The target is the flagellar assembly factor FliW from Eubacteriales.

Target sequence: MLTQTRFFGEVDIEEEKILTFDNGIMGFEDMKRWTIIYDIDKGSDGPISWFQSLDLAELALPVISPYSVTAKYEPIVEDELLKPLGEFKDEELVTLLTITIPSEDPSKTTANFKAPLLINPNNRKGIQIIVNNEDYPIKFSIYDSVQKMKAEQGK

Starting minibinder sequence: MSMYERFAEIAKELLKKEFGMEDEKAERLAKLMEKYFRRKLSEEEAEELEELLDEEFSDEESINKVQDVFQLALYYAHKKYIFEVLFKN

All structures and binding outcomes described here were predicted by computer, and none was measured.

The first mutant, L72Y in the binder's fourth helix, ranked lower than the starting design. The leucine had rested against target M149 and E152, and the tyrosine did the same, so the larger ring found no new partner. Nearby, target Q153 left binder Y76 and hydrogen-bonded to binder Y75. These small shifts offered no clear reason for the drop, and the starting design remained the incumbent.

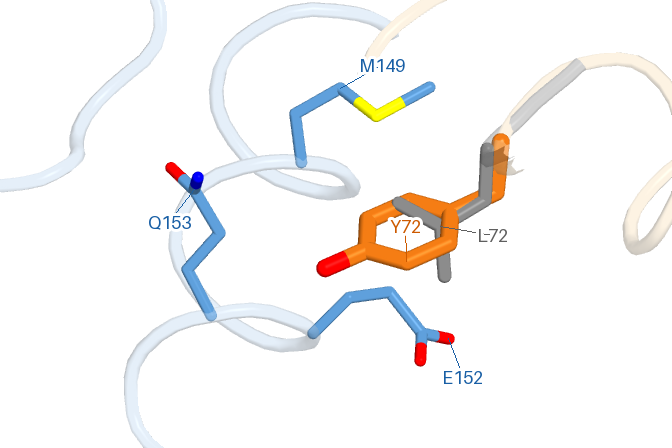
L72Y beside target M149, E152 and Q153, with the old side chain in gray, the new one in orange and target residues in blue. These views use one predicted model apiece and draw its polar contacts as dashes; some don't hold up in repeat predictions, and the text doesn't count them.

With Y75T, on the same helix, the modelled interaction became much weaker. The tyrosine had lain against target S65, Y67, S68 and M149 while reaching out to hydrogen-bond with the backbone of D45. Threonine touched S68 and bonded to the backbone of Y67, but was too short for the rest. The position seemed to need a long ring that could bridge separate stretches of the target, and the tyrosine stayed.

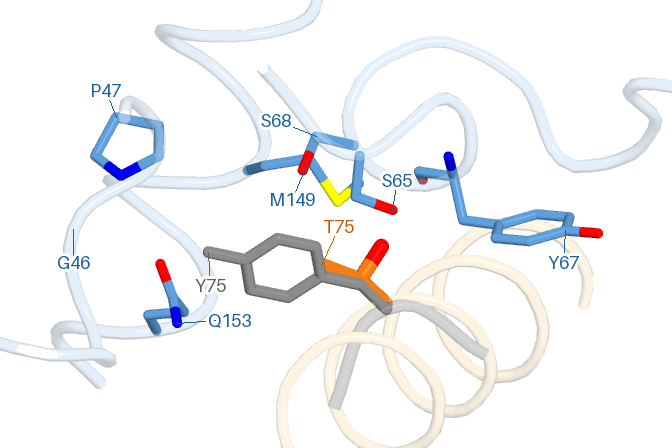
Y75T among target G46, P47, S65, Y67, S68, M149 and Q153.

Y4W, Y81L and F87E together ranked far below the incumbent. In the first helix, tryptophan only grazed target E91, where tyrosine had packed. In the fourth, leucine at 81 kept target V94 but lost the packing and backbone hydrogen bond with E92. Glutamate at 87 gave up the phenylalanine's contacts with target I36 and Y38 and scarcely reached K17, while binder L86 slipped off V94 and P121. A charge beside this greasy patch may have been costly, though the blame could not be divided.

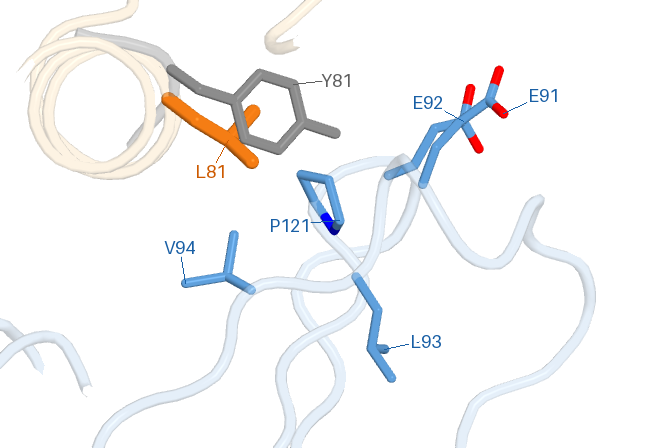
Y81L near target E91, E92, L93, V94 and P121.

The next mutant combined Y36F, Y81R and F83L, and its modelled interaction was far weaker. Without its hydroxyl, residue 36 in the second helix lost its hydrogen bond and packing with target K72. Arginine at 81 merely brushed target E92 and P121 and left V94, while leucine at 83 still met target Y38. Both replacements of Y81 had now lost the backbone bond to E92, which suggested a role for the tyrosine, although neither was tested alone.

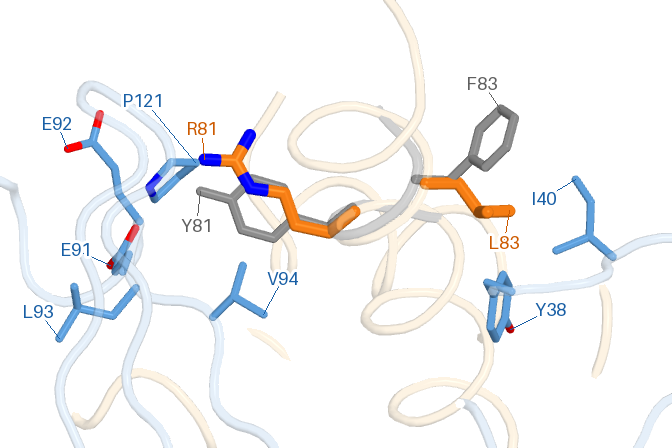
Y81R and F83L with target Y38, I40, E91, E92, V94 and P121.

Y4R, K79L and L86I sent the ranking sharply down. Arginine at 4 still lay against target E91, but binder R38 lost its salt bridge to that glutamate. Leucine at 79 could not replace the lysine's hydrogen bond to the backbone of target G46. Isoleucine at 86 kept the main-chain bond to target R124 but traded V94, I119 and P121 for L19. Branching closer to the backbone may have spoiled the fit in that hydrophobic pocket, though any of these losses could have contributed.

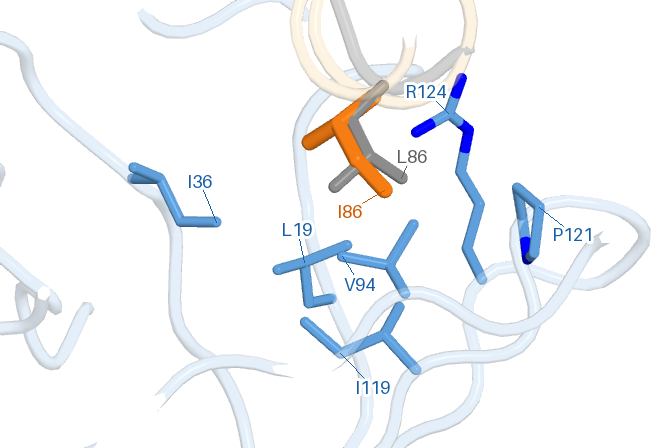
L86I among target L19, I36, V94, I119, P121 and R124.

The modelled interaction grew stronger with Q67F, Y76Q and F87Q, all in the fourth helix. Residue 67 had no lasting contact with the target before or after, and glutamine at 76 only skimmed Q153, where tyrosine had packed. Glutamine at 87 stayed against target I36 and Y38 and added a hydrogen bond to the I36 backbone, while target K17 left it and bonded to binder N89. Those polar contacts were a plausible source of the gain, but no mutation was isolated. All three were carried forward in the new incumbent.

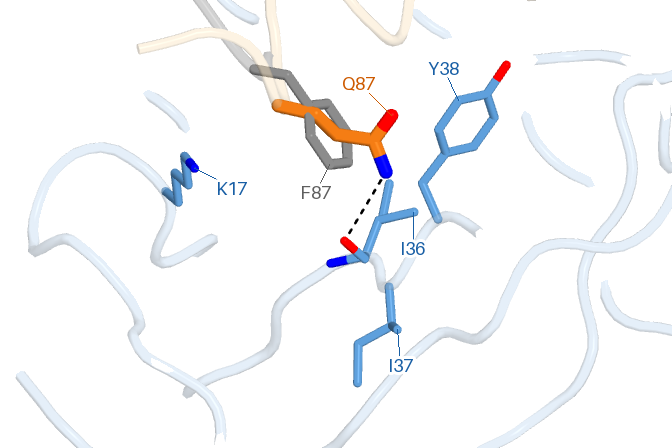
F87Q beside target K17, I36, I37 and Y38.

L86F ranked lower than that incumbent. The phenylalanine kept the leucine's partners, target V94, I119 and P121, and also reached L19 and I36. However, binder Q87 stopped packing on I36, and binder N89 lost its bond to K17. The ring probably crowded a pocket that leucine already fitted, gaining contacts at its neighbors' expense.

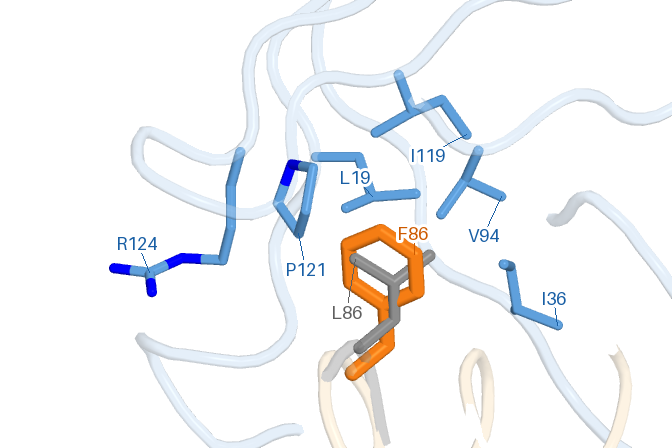
L86F among target L19, I36, V94, I119, P121 and R124.

Combining L72Y, F83W and L86F gave a weaker modelled interaction. Tyrosine at 72 covered target M149, E152 and Q153, just as leucine did in this incumbent, and tryptophan at 83 kept the contact with target Y38. Phenylalanine at 86 again spread toward L19 and I36, and binder Q87 again lost its packing on I36. Since L86F had lowered the ranking alone, it was the likeliest cause.

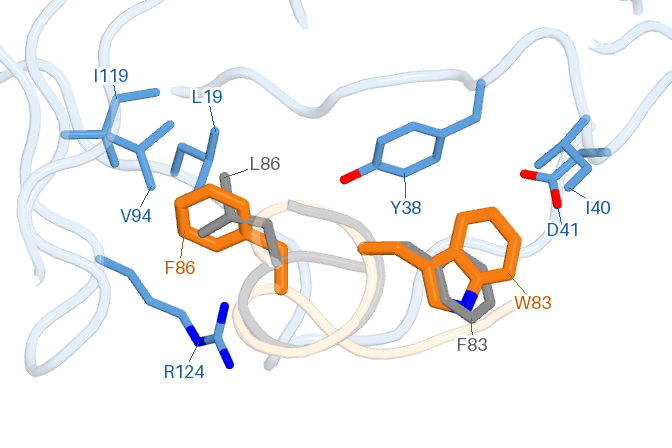
L86F and F83W with target L19, Y38, I40, V94, I119 and R124.

L72Y alone, now on the newer incumbent, left the ranking about unchanged. Its partners remained target M149, E152 and Q153. Around it, binder Y75 exchanged target S65 for P47, binder D68 packed against K148, and the hydrogen bonds from binder K79 to G46 and binder N89 to K17 disappeared. Tyrosine had offered no advantage in either background, so leucine was kept.

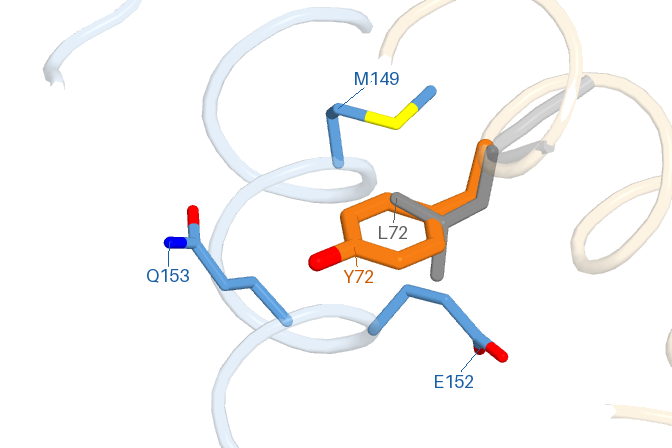
L72Y beside target M149, E152 and Q153.

E18R, in the first helix, strengthened the modelled interaction. The glutamate had hardly touched K155, the target's C-terminal residue. Arginine packed against it, formed a salt bridge with target E152 and hydrogen-bonded to the backbones of both. Reversing the charge made chemical sense, since E152 also lay near the binder's acidic D68 and a long, positive side chain could complement it. This apparently outweighed the loss of binder Q87's packing on I36 and binder N89's bond to K17, and the mutant became the incumbent.

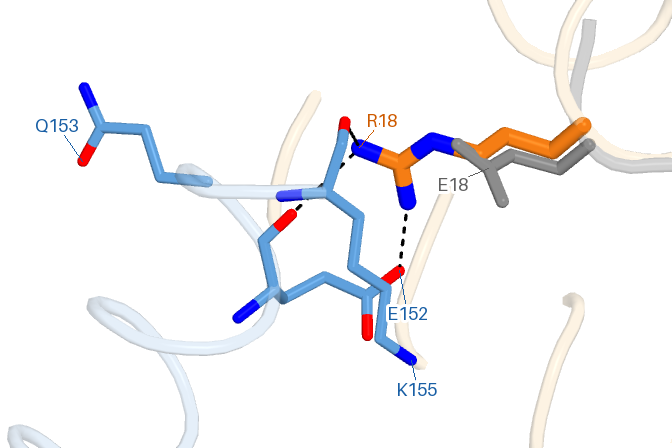
E18R with target E152, Q153 and K155.

Next door, K17Q made no appreciable difference to the modelled interaction. The binder's lysine had only brushed target K155, and glutamine made no persistent contact. Binder Y36 gained packing on target K72, to no evident effect. Position 17 seemed peripheral, and the lysine was retained.

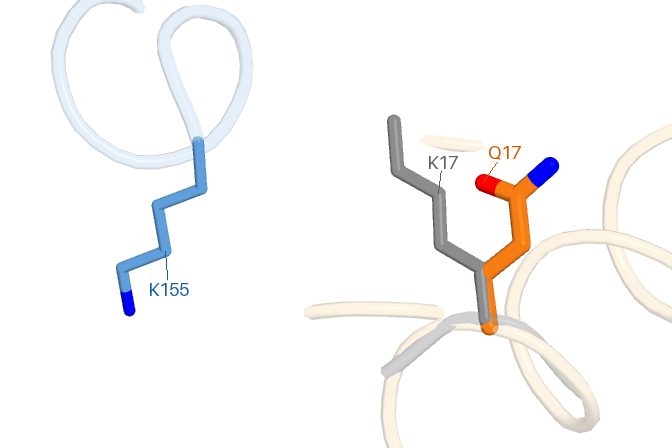
K17Q near target K155.

A mutant carrying L72Y, L86S and N89R ranked much lower. Tyrosine at 72 kept the usual partners, while arginine at 89, in the binder's tail, lost the asparagine's hydrogen bond to target E14. Serine at 86 bonded to target Y38 but abandoned V94, I119 and P121, and the main-chain bonds from binder 85 and 86 to target R124 both went. Emptying the hydrophobic pocket was the most plausible cause, though the serine was not tested separately.

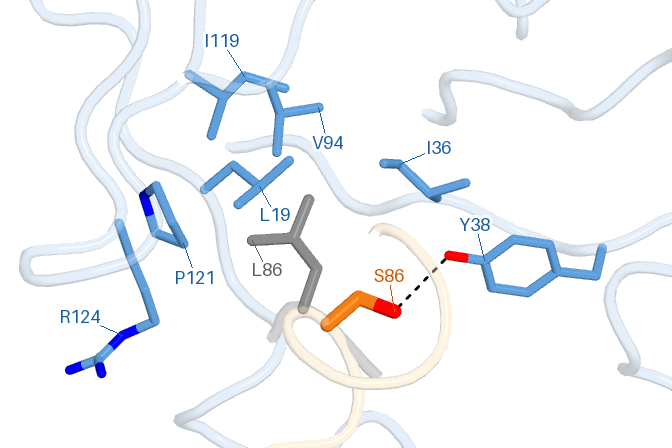
L86S with target L19, I36, Y38, V94, I119, P121 and R124.

R6F, F83W and Q87L together ranked higher. Position 6, in the first helix, had no stable target contact with either residue, and tryptophan at 83 lay on target Y38 as phenylalanine had. Leucine at 87 gave up the bond to the backbone of target I36 but packed on both I36 and Y38, a good match for their nonpolar surfaces. The main-chain bond to target K17 passed from binder 87 to K88, and binder R38 regained its salt bridge with E91. The credit could not be assigned to one mutation, and all three entered the incumbent.

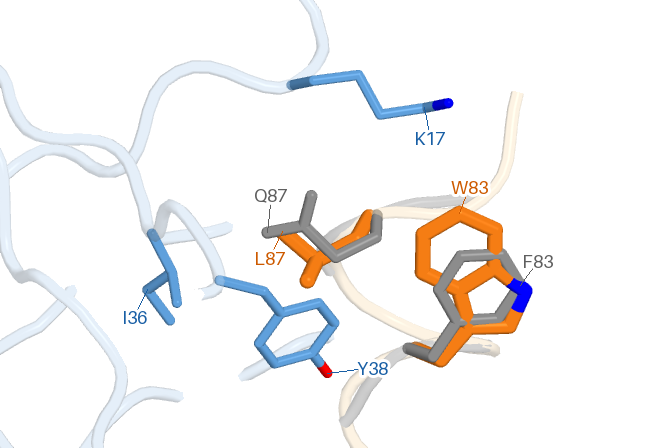
Q87L and F83W beside target K17, I36 and Y38.

The modelled interaction weakened with D68F, Q71W and Y75W, all along the fourth helix. Phenylalanine at 68 packed on target K148, M149 and E152, relieving the like-charge pairing with E152 but sacrificing the salt bridge to K148. Tryptophan at 71 kept the glutamine's contacts, adding target V69 and a bond to the backbone of T70. Tryptophan at 75 retained much of the tyrosine's packing but lost S65 and the hydrogen bond, which in this incumbent went to the backbone of target G46. The added aromatic surface apparently failed to repay the lost polar contacts.

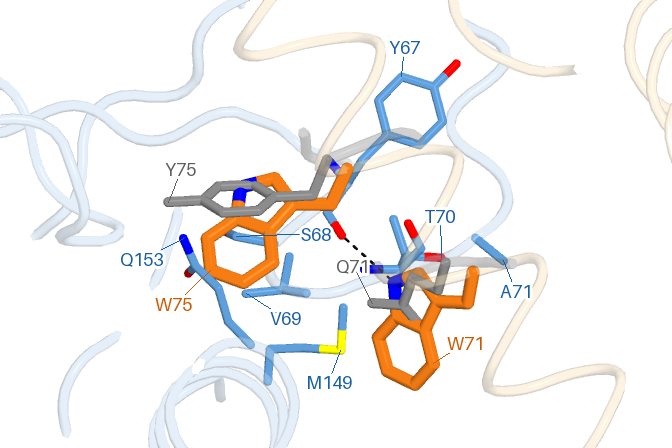
Y75W and Q71W among target Y67, S68, V69, T70, A71, M149 and Q153.

Q71F, L72A and Y75T fell far below the incumbent. Phenylalanine at 71 touched only target A71, losing T70, M149 and the glutamine's bond to the Y67 backbone. Alanine at 72 could hardly reach target M149, E152 or Q153. Threonine at 75 bonded to target S68 and met M149, but lost the tyrosine's wider reach. Y75T had been very damaging alone and probably explained much of this fall.

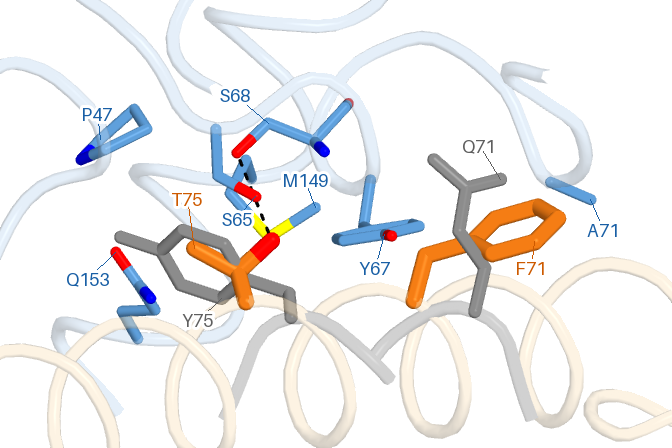
Y75T and Q71F with target P47, S65, Y67, S68, A71, M149 and Q153.

Y4F ranked about level with the incumbent. Removing the hydroxyl reduced the packing on target E91 to a glancing touch, suggesting that this contact contributed little. The tyrosine was left in place.

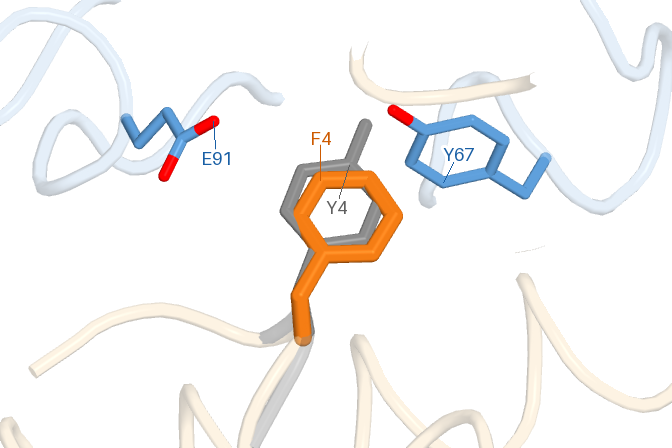
Y4F near target Y67 and E91.

The best design overall therefore carried R6F, E18R, Q67F, Y76Q, F83W and F87L, the last reached by way of glutamine. It ranked far higher than the start, and its interface was predicted with confidence.

Final sequence: MSMYEFFAEIAKELLKKRFGMEDEKAERLAKLMEKYFRRKLSEEEAEELEELLDEEFSDEESINKVFDVFQLALYQAHKKYIWEVLLKN

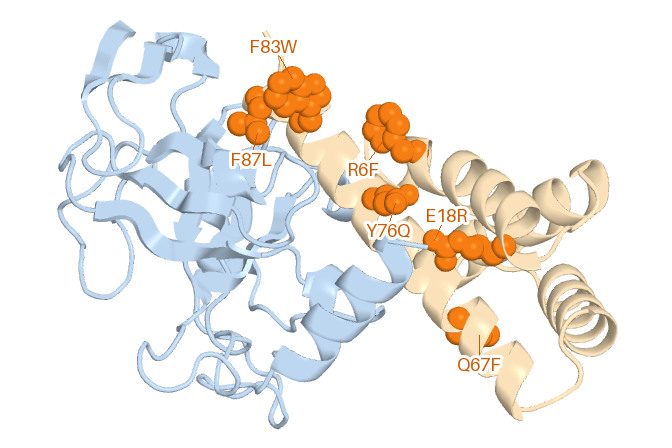
The final complex, with the target in pale blue, the binder in pale orange and side chains that differ from the start as orange spheres.

Against FliW, the predictions favor an interface carried by the binder's fourth helix. The clearest preferences are tyrosine at 75, spanning target S65, Y67, S68 and M149 while bonding to the D45–G46 backbone, and leucine at 86, fitted against target V94, I119 and P121. From the first helix, arginine at 18 complements target E152 and the chain end at K155. Evidence from combined mutations also supports keeping binder D68 paired with target K148, Q71 bonded to the Y67 backbone and Y81 bonded to the E92 backbone. An uncharged residue at 87 and an aromatic one at 83 suit the surface around target I36 and Y38, and leucine suffices at 72. The predictions argue against shortening 75, making 86 bulkier or polar, and probably against putting an acid at 87 or trading established hydrogen bonds and salt bridges for larger rings.